A phenylalanine sits out on the β-sheet of this target, with tyrosines on nearby strands and lysines and arginines around them. The target is small ribosomal subunit protein uS9 from Blochmanniella pennsylvanica, and the binder is a 72-residue minibinder that lays two helices across that sheet.

Target sequence: MNLNQYYGTGRRKTASARVFIKSGISNGRVIINKRTLDQYFPRNNTQSIIIRPLKITNLLDKLDIYITVKGGGISGQAGAICHGMTRALLQYDEKLRGVLRSVGLVTRDSREVERKKVGLRKARRRPQFSKR

Starting binder: HHLSEEEREELLEYLEYLEEMLADAEEVIEELEEDGANGDISPEEFAEDMEFFEEIRAGTILQIEAVRRMLQ

Predicted starting complex, target first:
């Protein structure tokens, strides 16, 4: 049973992206909406945005990645893909969080921020089952 | 008695993630089947993409089953 698969979503402006990753035996393919990276984003600066999470984690050409993206324009889609890729990589290896955060690809966890505020201010808290 | 509240919450969050992954993979499979029926994708590209997503789907189902057993 092979469990070398990971997933992340990203959004930027009105664009949304789904990023599916397989690790293990890989051809290093990046497919976007049934096209190669070069076909879908022919401009080098846009491609650089897409592959940046892979470059800083030294995973370029080591993973097979399939992406669907919709909505927005070229820059929004590239940003959405970049964020989705980052989230999928964190599922792949949580130890990558530090390096991804150091270059600004990990924003603060919105779930964590919401949880901290609720715990301090609203007194409405999750059920307390954990006293063992 | 073998799961703390924190461990159970983490598994429930992971289950939600896996269910989202499955739903999105199944949606992509439906989109691929439409593209294949319409001739919008070559038979070779169809087979490659379907193999990828069918494997994603199958693996995610196994992961969901494993997490649900841990939550019992």
């Amino acid at each position: 049973m092979n469990l070398n698969q990971y997933y992340g979503t990203g959004r930027r402006k009105t664009a949304s992206a789904r990023v599916f990753i397989k690790s293990g035996i890989s051809n290093g393919r990046v497919i976007i909406n049934k096209r190669t990276l070069d076909q879908y984003f022919p401009r080098n600066n846009t491609q650089s945005i897409i592959i940046r999470p892979l470059k800083i984690t030294n995973l370029l050409d080591k993973l097979d990645i399939y992406i669907t993206v919709k909505g927005g324009g070229i820059s929004g889609q590239a940003g959405a893909i970049c964020h989705g890729m980052t989230r999928a990589l964190l599922q792949y290896d949580e130890k990558l969080r530090g390096v991804l955060r150091s270059v600004g690809l990990v924003t603060r966890d919105s779930r964590e921020v919401e949880r901290k505020k609720v715990g301090l201010r609203k007194a409405r808290r999750r059920p307390q089952f954990s006293k063992r | 008695h073998h799961l703390s509240e924190e461990e159970r919450e983490e598994l429930l969050e992971y289950l939600e993630y896996l269910e989202e992954m499955l739903a999105d993979a199944e949606e992509v499979i439906e989109e691929l089947e439409e593209d294949g029926a319409n001739g919008d994708i070559s038979p070779e590209e169809f087979a490659e993409d379907m193999e990828f997503f069918e494997e994603i789907r199958a693996g995610t189902i196994l992961q969901i089953e494993a997490v649900r057993r841990m939550l019992q």

However plausible they look, all structures and binding effects here are computed, not measured. Each design mutates the best binder so far, which I call the incumbent.

## Design 1: Y14M

Binder Y14, on helix 1, has no steady contact with the target. Carrying Y14M, the modelled complex appears far less stable than the starting one. M14 finds no partner either, but the pose shifts, and binder M21 leaves target Q5 and Y6. The tyrosine may support the binder's own structure, though its contacts don't explain a loss this large.

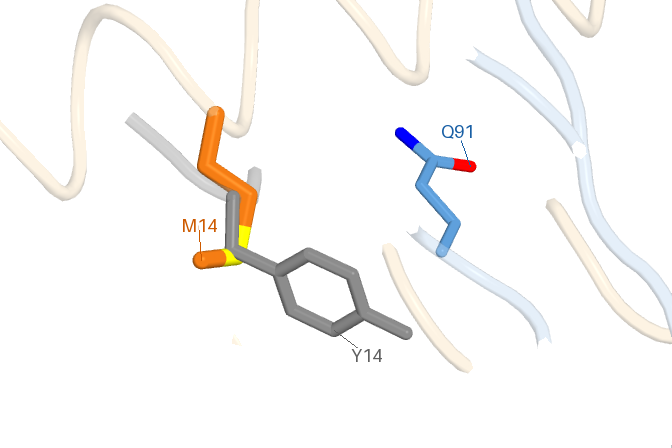
Y14M near target Q91, with the old side chain gray, the new one orange and the target residue blue. Throughout, dashed lines are the polar contacts of just the one model drawn; the text goes by what most predictions agree on, which may be fewer bonds.

## Design 2: E27D

Further along helix 1, E27 forms a salt bridge with target R18. After E27D, the binder is predicted to show about the same affinity as the incumbent. The bridge survives a shift in pose, so a shorter acid seems adequate here. The starting design stays.

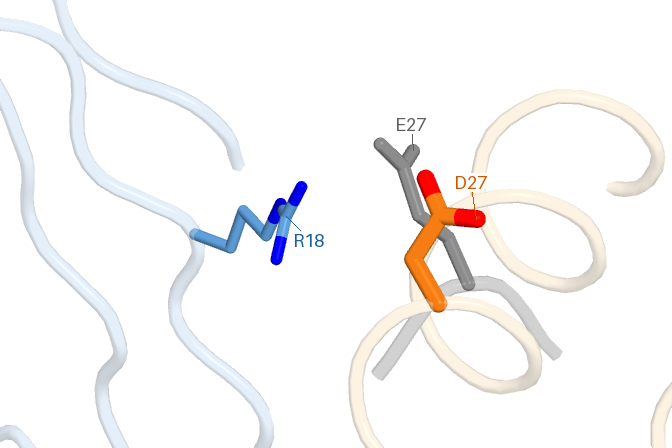
E27D beside target R18.

## Design 3: L12R+I41L+E48R

Binder L12 on helix 1 has no steady target contact, I41 in the loop leans on target K34, and E48 on helix 2 pairs with target R29. With L12R+I41L+E48R in place, the incumbent is expected to be outperformed, and all three mutations carry forward.

The pose shifts, R12 still has no partner, and L41 keeps the K34 contact. R48 gives up the salt bridge to lie against target R29 and I31. Packing by its long side chain may be worth more than the charge pair, but no single mutation can take the credit.

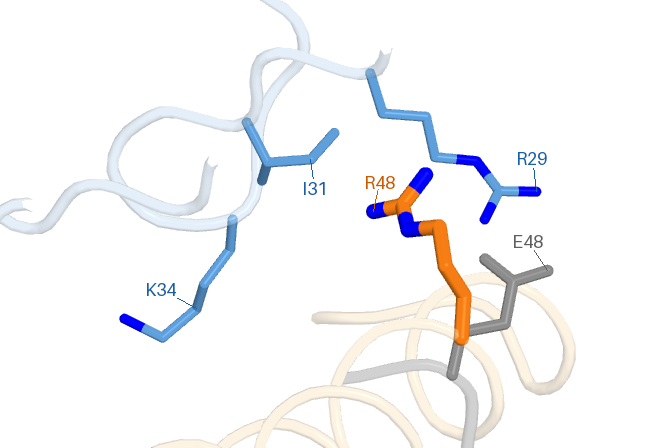
E48R with target R29, I31 and K34.

## Design 4: M21H

Binder M21 reaches from helix 1 to the target strand bearing Q5, Y6 and Y7. M21H is predicted to make the binder far less potent than the incumbent. The histidine touches target Y7 and F20 in a shifted pose, and binder Y17 and D24 lose their hydrogen bonds to Y7. A rigid, polar ring probably fits poorly where the flexible methionine lay.

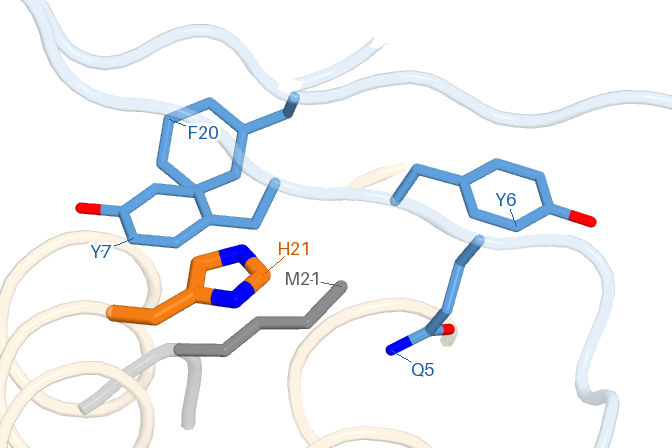
M21H among target Q5, Y6, Y7 and F20.

## Design 5: D49W

On helix 2, D49 rests against target Y66. With D49W, the computed complex looks less stable than the incumbent's. The tryptophan reaches target I31 as well as Y66, but binder L32, D35 and L41 all stop packing against target K34. My reading is that the bulky indole buys local contact by displacing its neighbours.

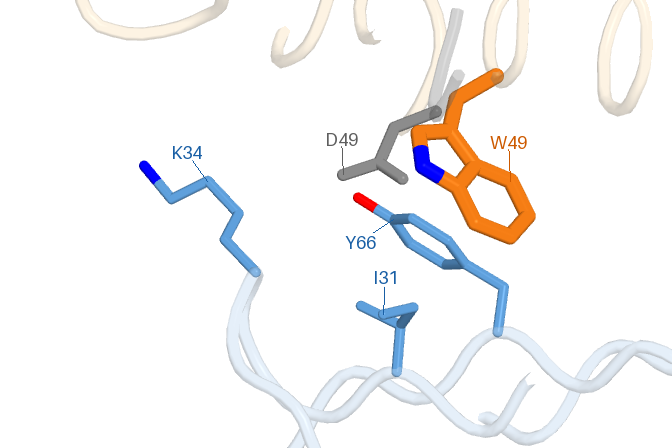
D49W with target I31, K34 and Y66.

## Design 6: M21W+E27D+D35A

These all sit on helix 1: M21 lies along target Q5, Y6 and Y7, while E27 and D35 form salt bridges with target R18 and K34, respectively. After M21W+E27D+D35A, the binder shows a large loss in predicted affinity relative to the incumbent.

W21 keeps the methionine's partners and adds target F20, yet the pose moves, and neither D27 nor A35 holds a steady contact. Since E27D alone was tolerated, I suspect the tryptophan's bulk, although this design cannot separate the mutations.

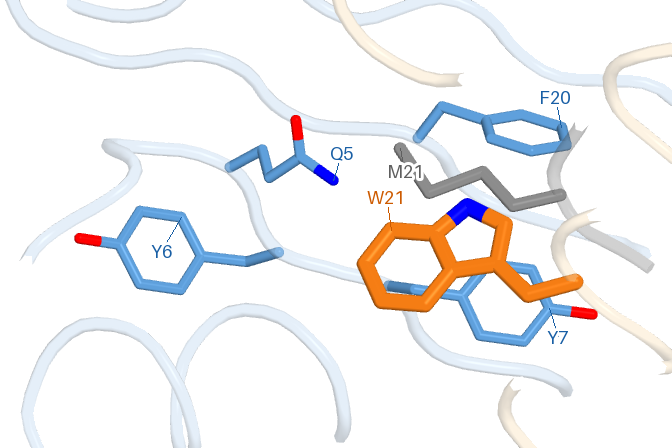
M21W against target Q5, Y6, Y7 and F20.

## Design 7: F53V

Binder F53, on helix 2, sits against the rings of target F20 and Y66. If F53V goes in, the incumbent is expected to remain the better binder. Valine keeps the Y66 contact but loses F20, which suggests that a short, branched side chain cannot span this aromatic patch.

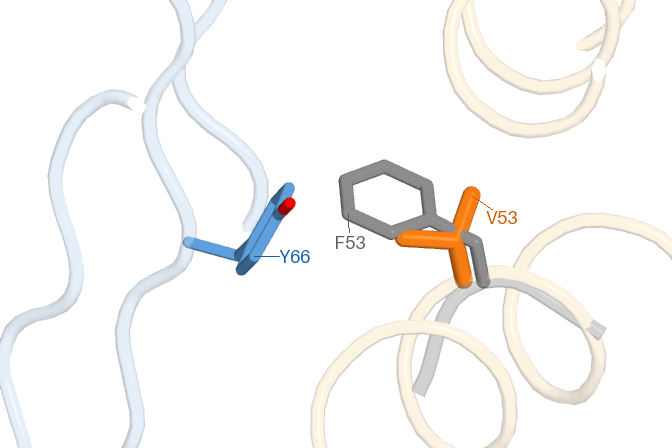
F53V beside target Y66, with the old binder laid onto the new pose.

## Design 8: T60V

Binder T60, also on helix 2, hydrogen-bonds to target Q5. Going by the prediction, T60V may render the binder more potent than the incumbent, and it is kept.

Valine has threonine's shape without the hydroxyl, so the hydrogen bond goes, and V60 only grazes target L3. Elsewhere, binder V28 settles onto target F20 and binder D49 gains a hydrogen bond to target Y66, while binder D24 loses its salt bridge to target R18. Releasing Q5 may let the helices sit better on the aromatic patch.

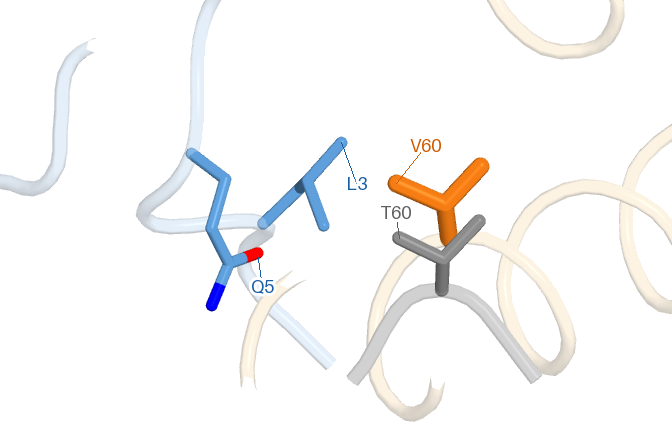
T60V with target L3 and Q5.

## Design 9: D35A

Near the end of helix 1, D35 both packs against target K34 and pairs with its charge. Carrying D35A, the modelled complex appears slightly more stable, making this the new incumbent. Alanine still touches K34. Perhaps an exposed salt bridge is worth little and alanine's preference for helices makes up for it. The result also points further toward M21W as the trouble in design 6.

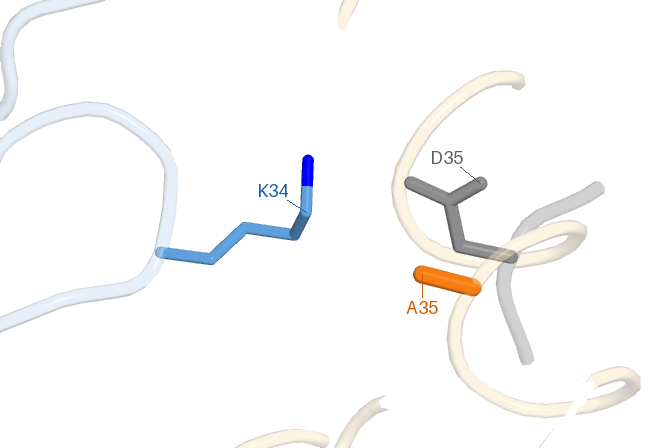
D35A next to target K34.

## Design 10: E65R

Binder E65, late in helix 2, makes no lasting target contact. After E65R, computed affinity is about level with the incumbent's, so the mutation is dropped. The arginine has no partner either. Contacts come and go elsewhere, but charge at this position seems to matter little.

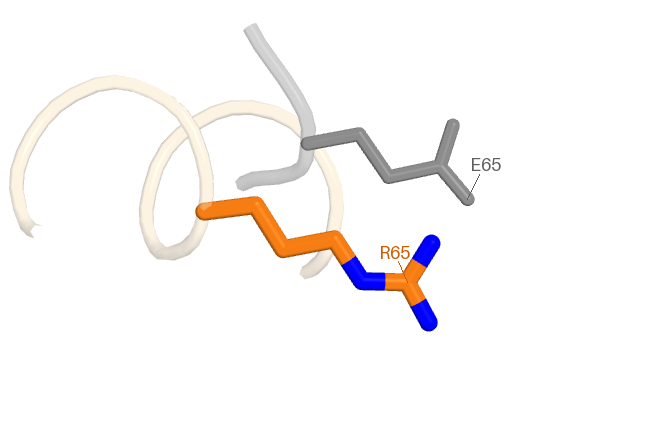
E65R, with no target residue close enough to draw.

## Design 11: M21Y

In the current incumbent, M21 nestles against target Y7 and F20. If M21Y is made, the incumbent is predicted to be the better binder. The tyrosine keeps both partners and adds a hydrogen bond to target Q5, but binder A25 comes off target F20 and binder V28 off target T68. The ring probably props helix 1 away from the sheet.

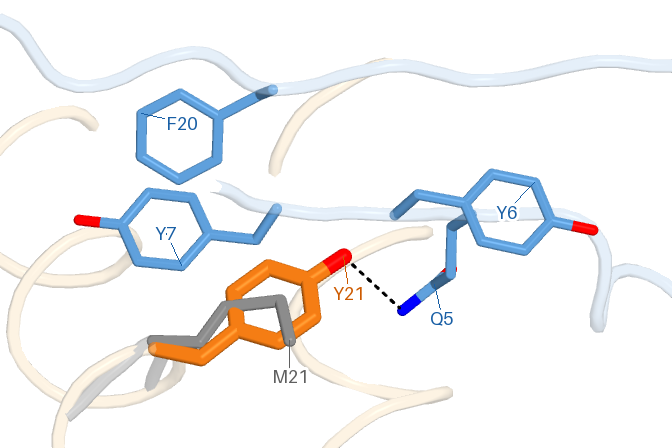
M21Y with target Q5, Y6, Y7 and F20, the old binder overlaid on the new pose.

## Design 12: E27D+R48E+Q63F

Binder E27 pairs with target R18, R48 lies on target I31, and Q63 on helix 2 touches target M1 and L3. E27D+R48E+Q63F is predicted to leave the binder about as potent as the incumbent, which stays.

D27 holds its bridge, E48 regains the one to target R29, and F63 spreads over target M1, N2, L3 and L100. Meanwhile, binder M21 loses target F20. Gains and losses may cancel, or each mutation may do little.

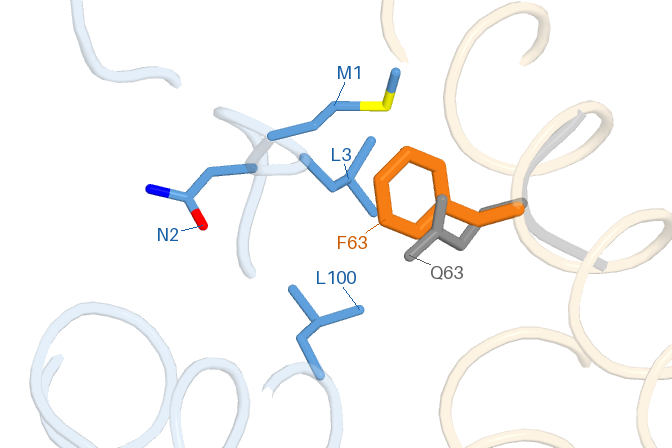
Q63F with target M1, N2, L3 and L100, the old binder overlaid on the new pose.

## Design 13: E5P+E27D+E55D

Binder E5, early in helix 1, has no steady partner, and E27 pairs with target R18. E55 on helix 2 has a salt bridge to target K22 and a backbone hydrogen bond to target Q5. With E5P+E27D+E55D, the modelled complex appears about as stable as the incumbent's, and nothing carries forward. Both aspartates preserve the glutamates' interactions, and proline is probably tolerated because it falls in the first turn of the helix.

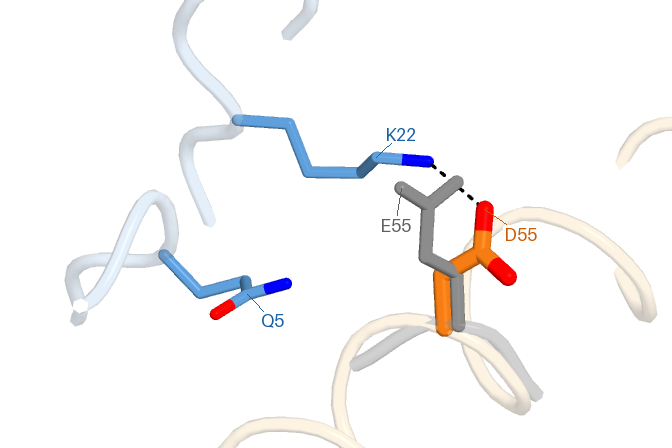
E55D with target Q5 and K22.

## Design 14: L41D+D49V+F52L

Binder L41 rests on target K34, D49 hydrogen-bonds to target Y66, and F52 on helix 2 covers target F20, K22, D64 and Y66. After L41D+D49V+F52L, expected affinity falls far below the incumbent's.

D41 turns to a salt bridge with target R35, V49 leaves Y66 and merely brushes target I31 and K34, and L52 keeps only K22 and Y66. Thinner coverage of the aromatic patch is a likely cause, but the blame cannot be divided among the three.

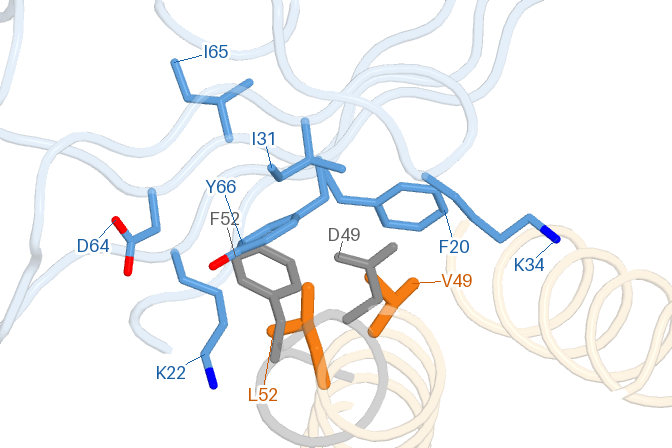
F52L and D49V with target F20, K22, I31, K34, D64, I65 and Y66.

## Design 15: M21L

Binder M21 still lies against target Y7 and F20. If M21L goes ahead, the incumbent is predicted to be the better binder by far. Leucine touches the same residues, but the pose shifts, and binder Y17, D24 and A25 lose their packing against target Q91, Y7 and F20, respectively. Hydrophobicity alone seems insufficient: like the rings tried here, branched leucine may lack the slim, flexible shape this spot needs.

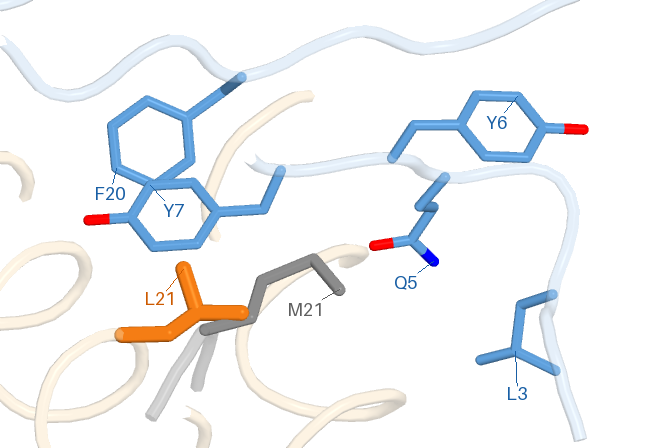
M21L among target L3, Q5, Y6, Y7 and F20.

## What the predictions favor

The best binder overall is design 9, which carries L12R+D35A+I41L+E48R+T60V. It is predicted to bind far better than the start, with a confidently modelled interface.

Final binder: HHLSEEEREELREYLEYLEEMLADAEEVIEELEEAGANGDLSPEEFARDMEFFEEIRAGVILQIEAVRRMLQ

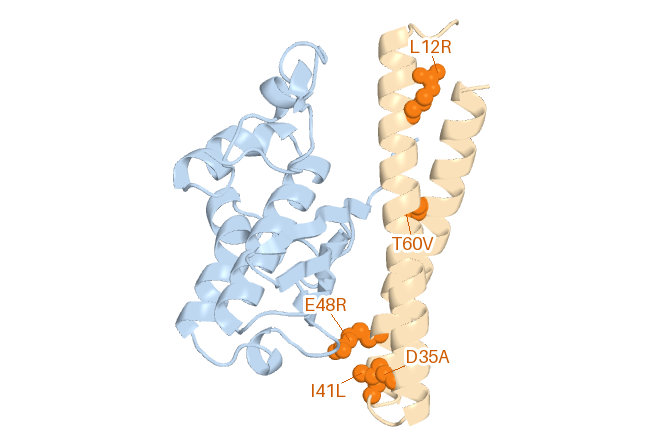
The whole final complex, with the target pale blue, the binder pale orange and side chains that differ from the start as orange spheres.

The predictions favor close coverage of target Y7, F20 and Y66. On binder helix 1, that means methionine at 21, with Y17 and D24 hydrogen-bonding to target Y7 and compact A25 and V28 against target F20. On helix 2, they favor aromatic rings at 52 and 53 and a small hydrogen-bonding residue at 49, though the case for F52 rests on its contacts and a combined mutation.

The rim is more forgiving. Either acid serves at binder positions 27 and 55, facing target R18 and K22. Valine is preferred to threonine at 60, and alanine slightly to aspartate at 35, so not every polar contact is worth keeping.

The modelled results argue against rings or branching at binder position 21, tryptophan at 49, shrinking F53, and assuming that Y14 is free to change because it lacks a target contact. Above all, avoid adding a local contact at the cost of the packing around it.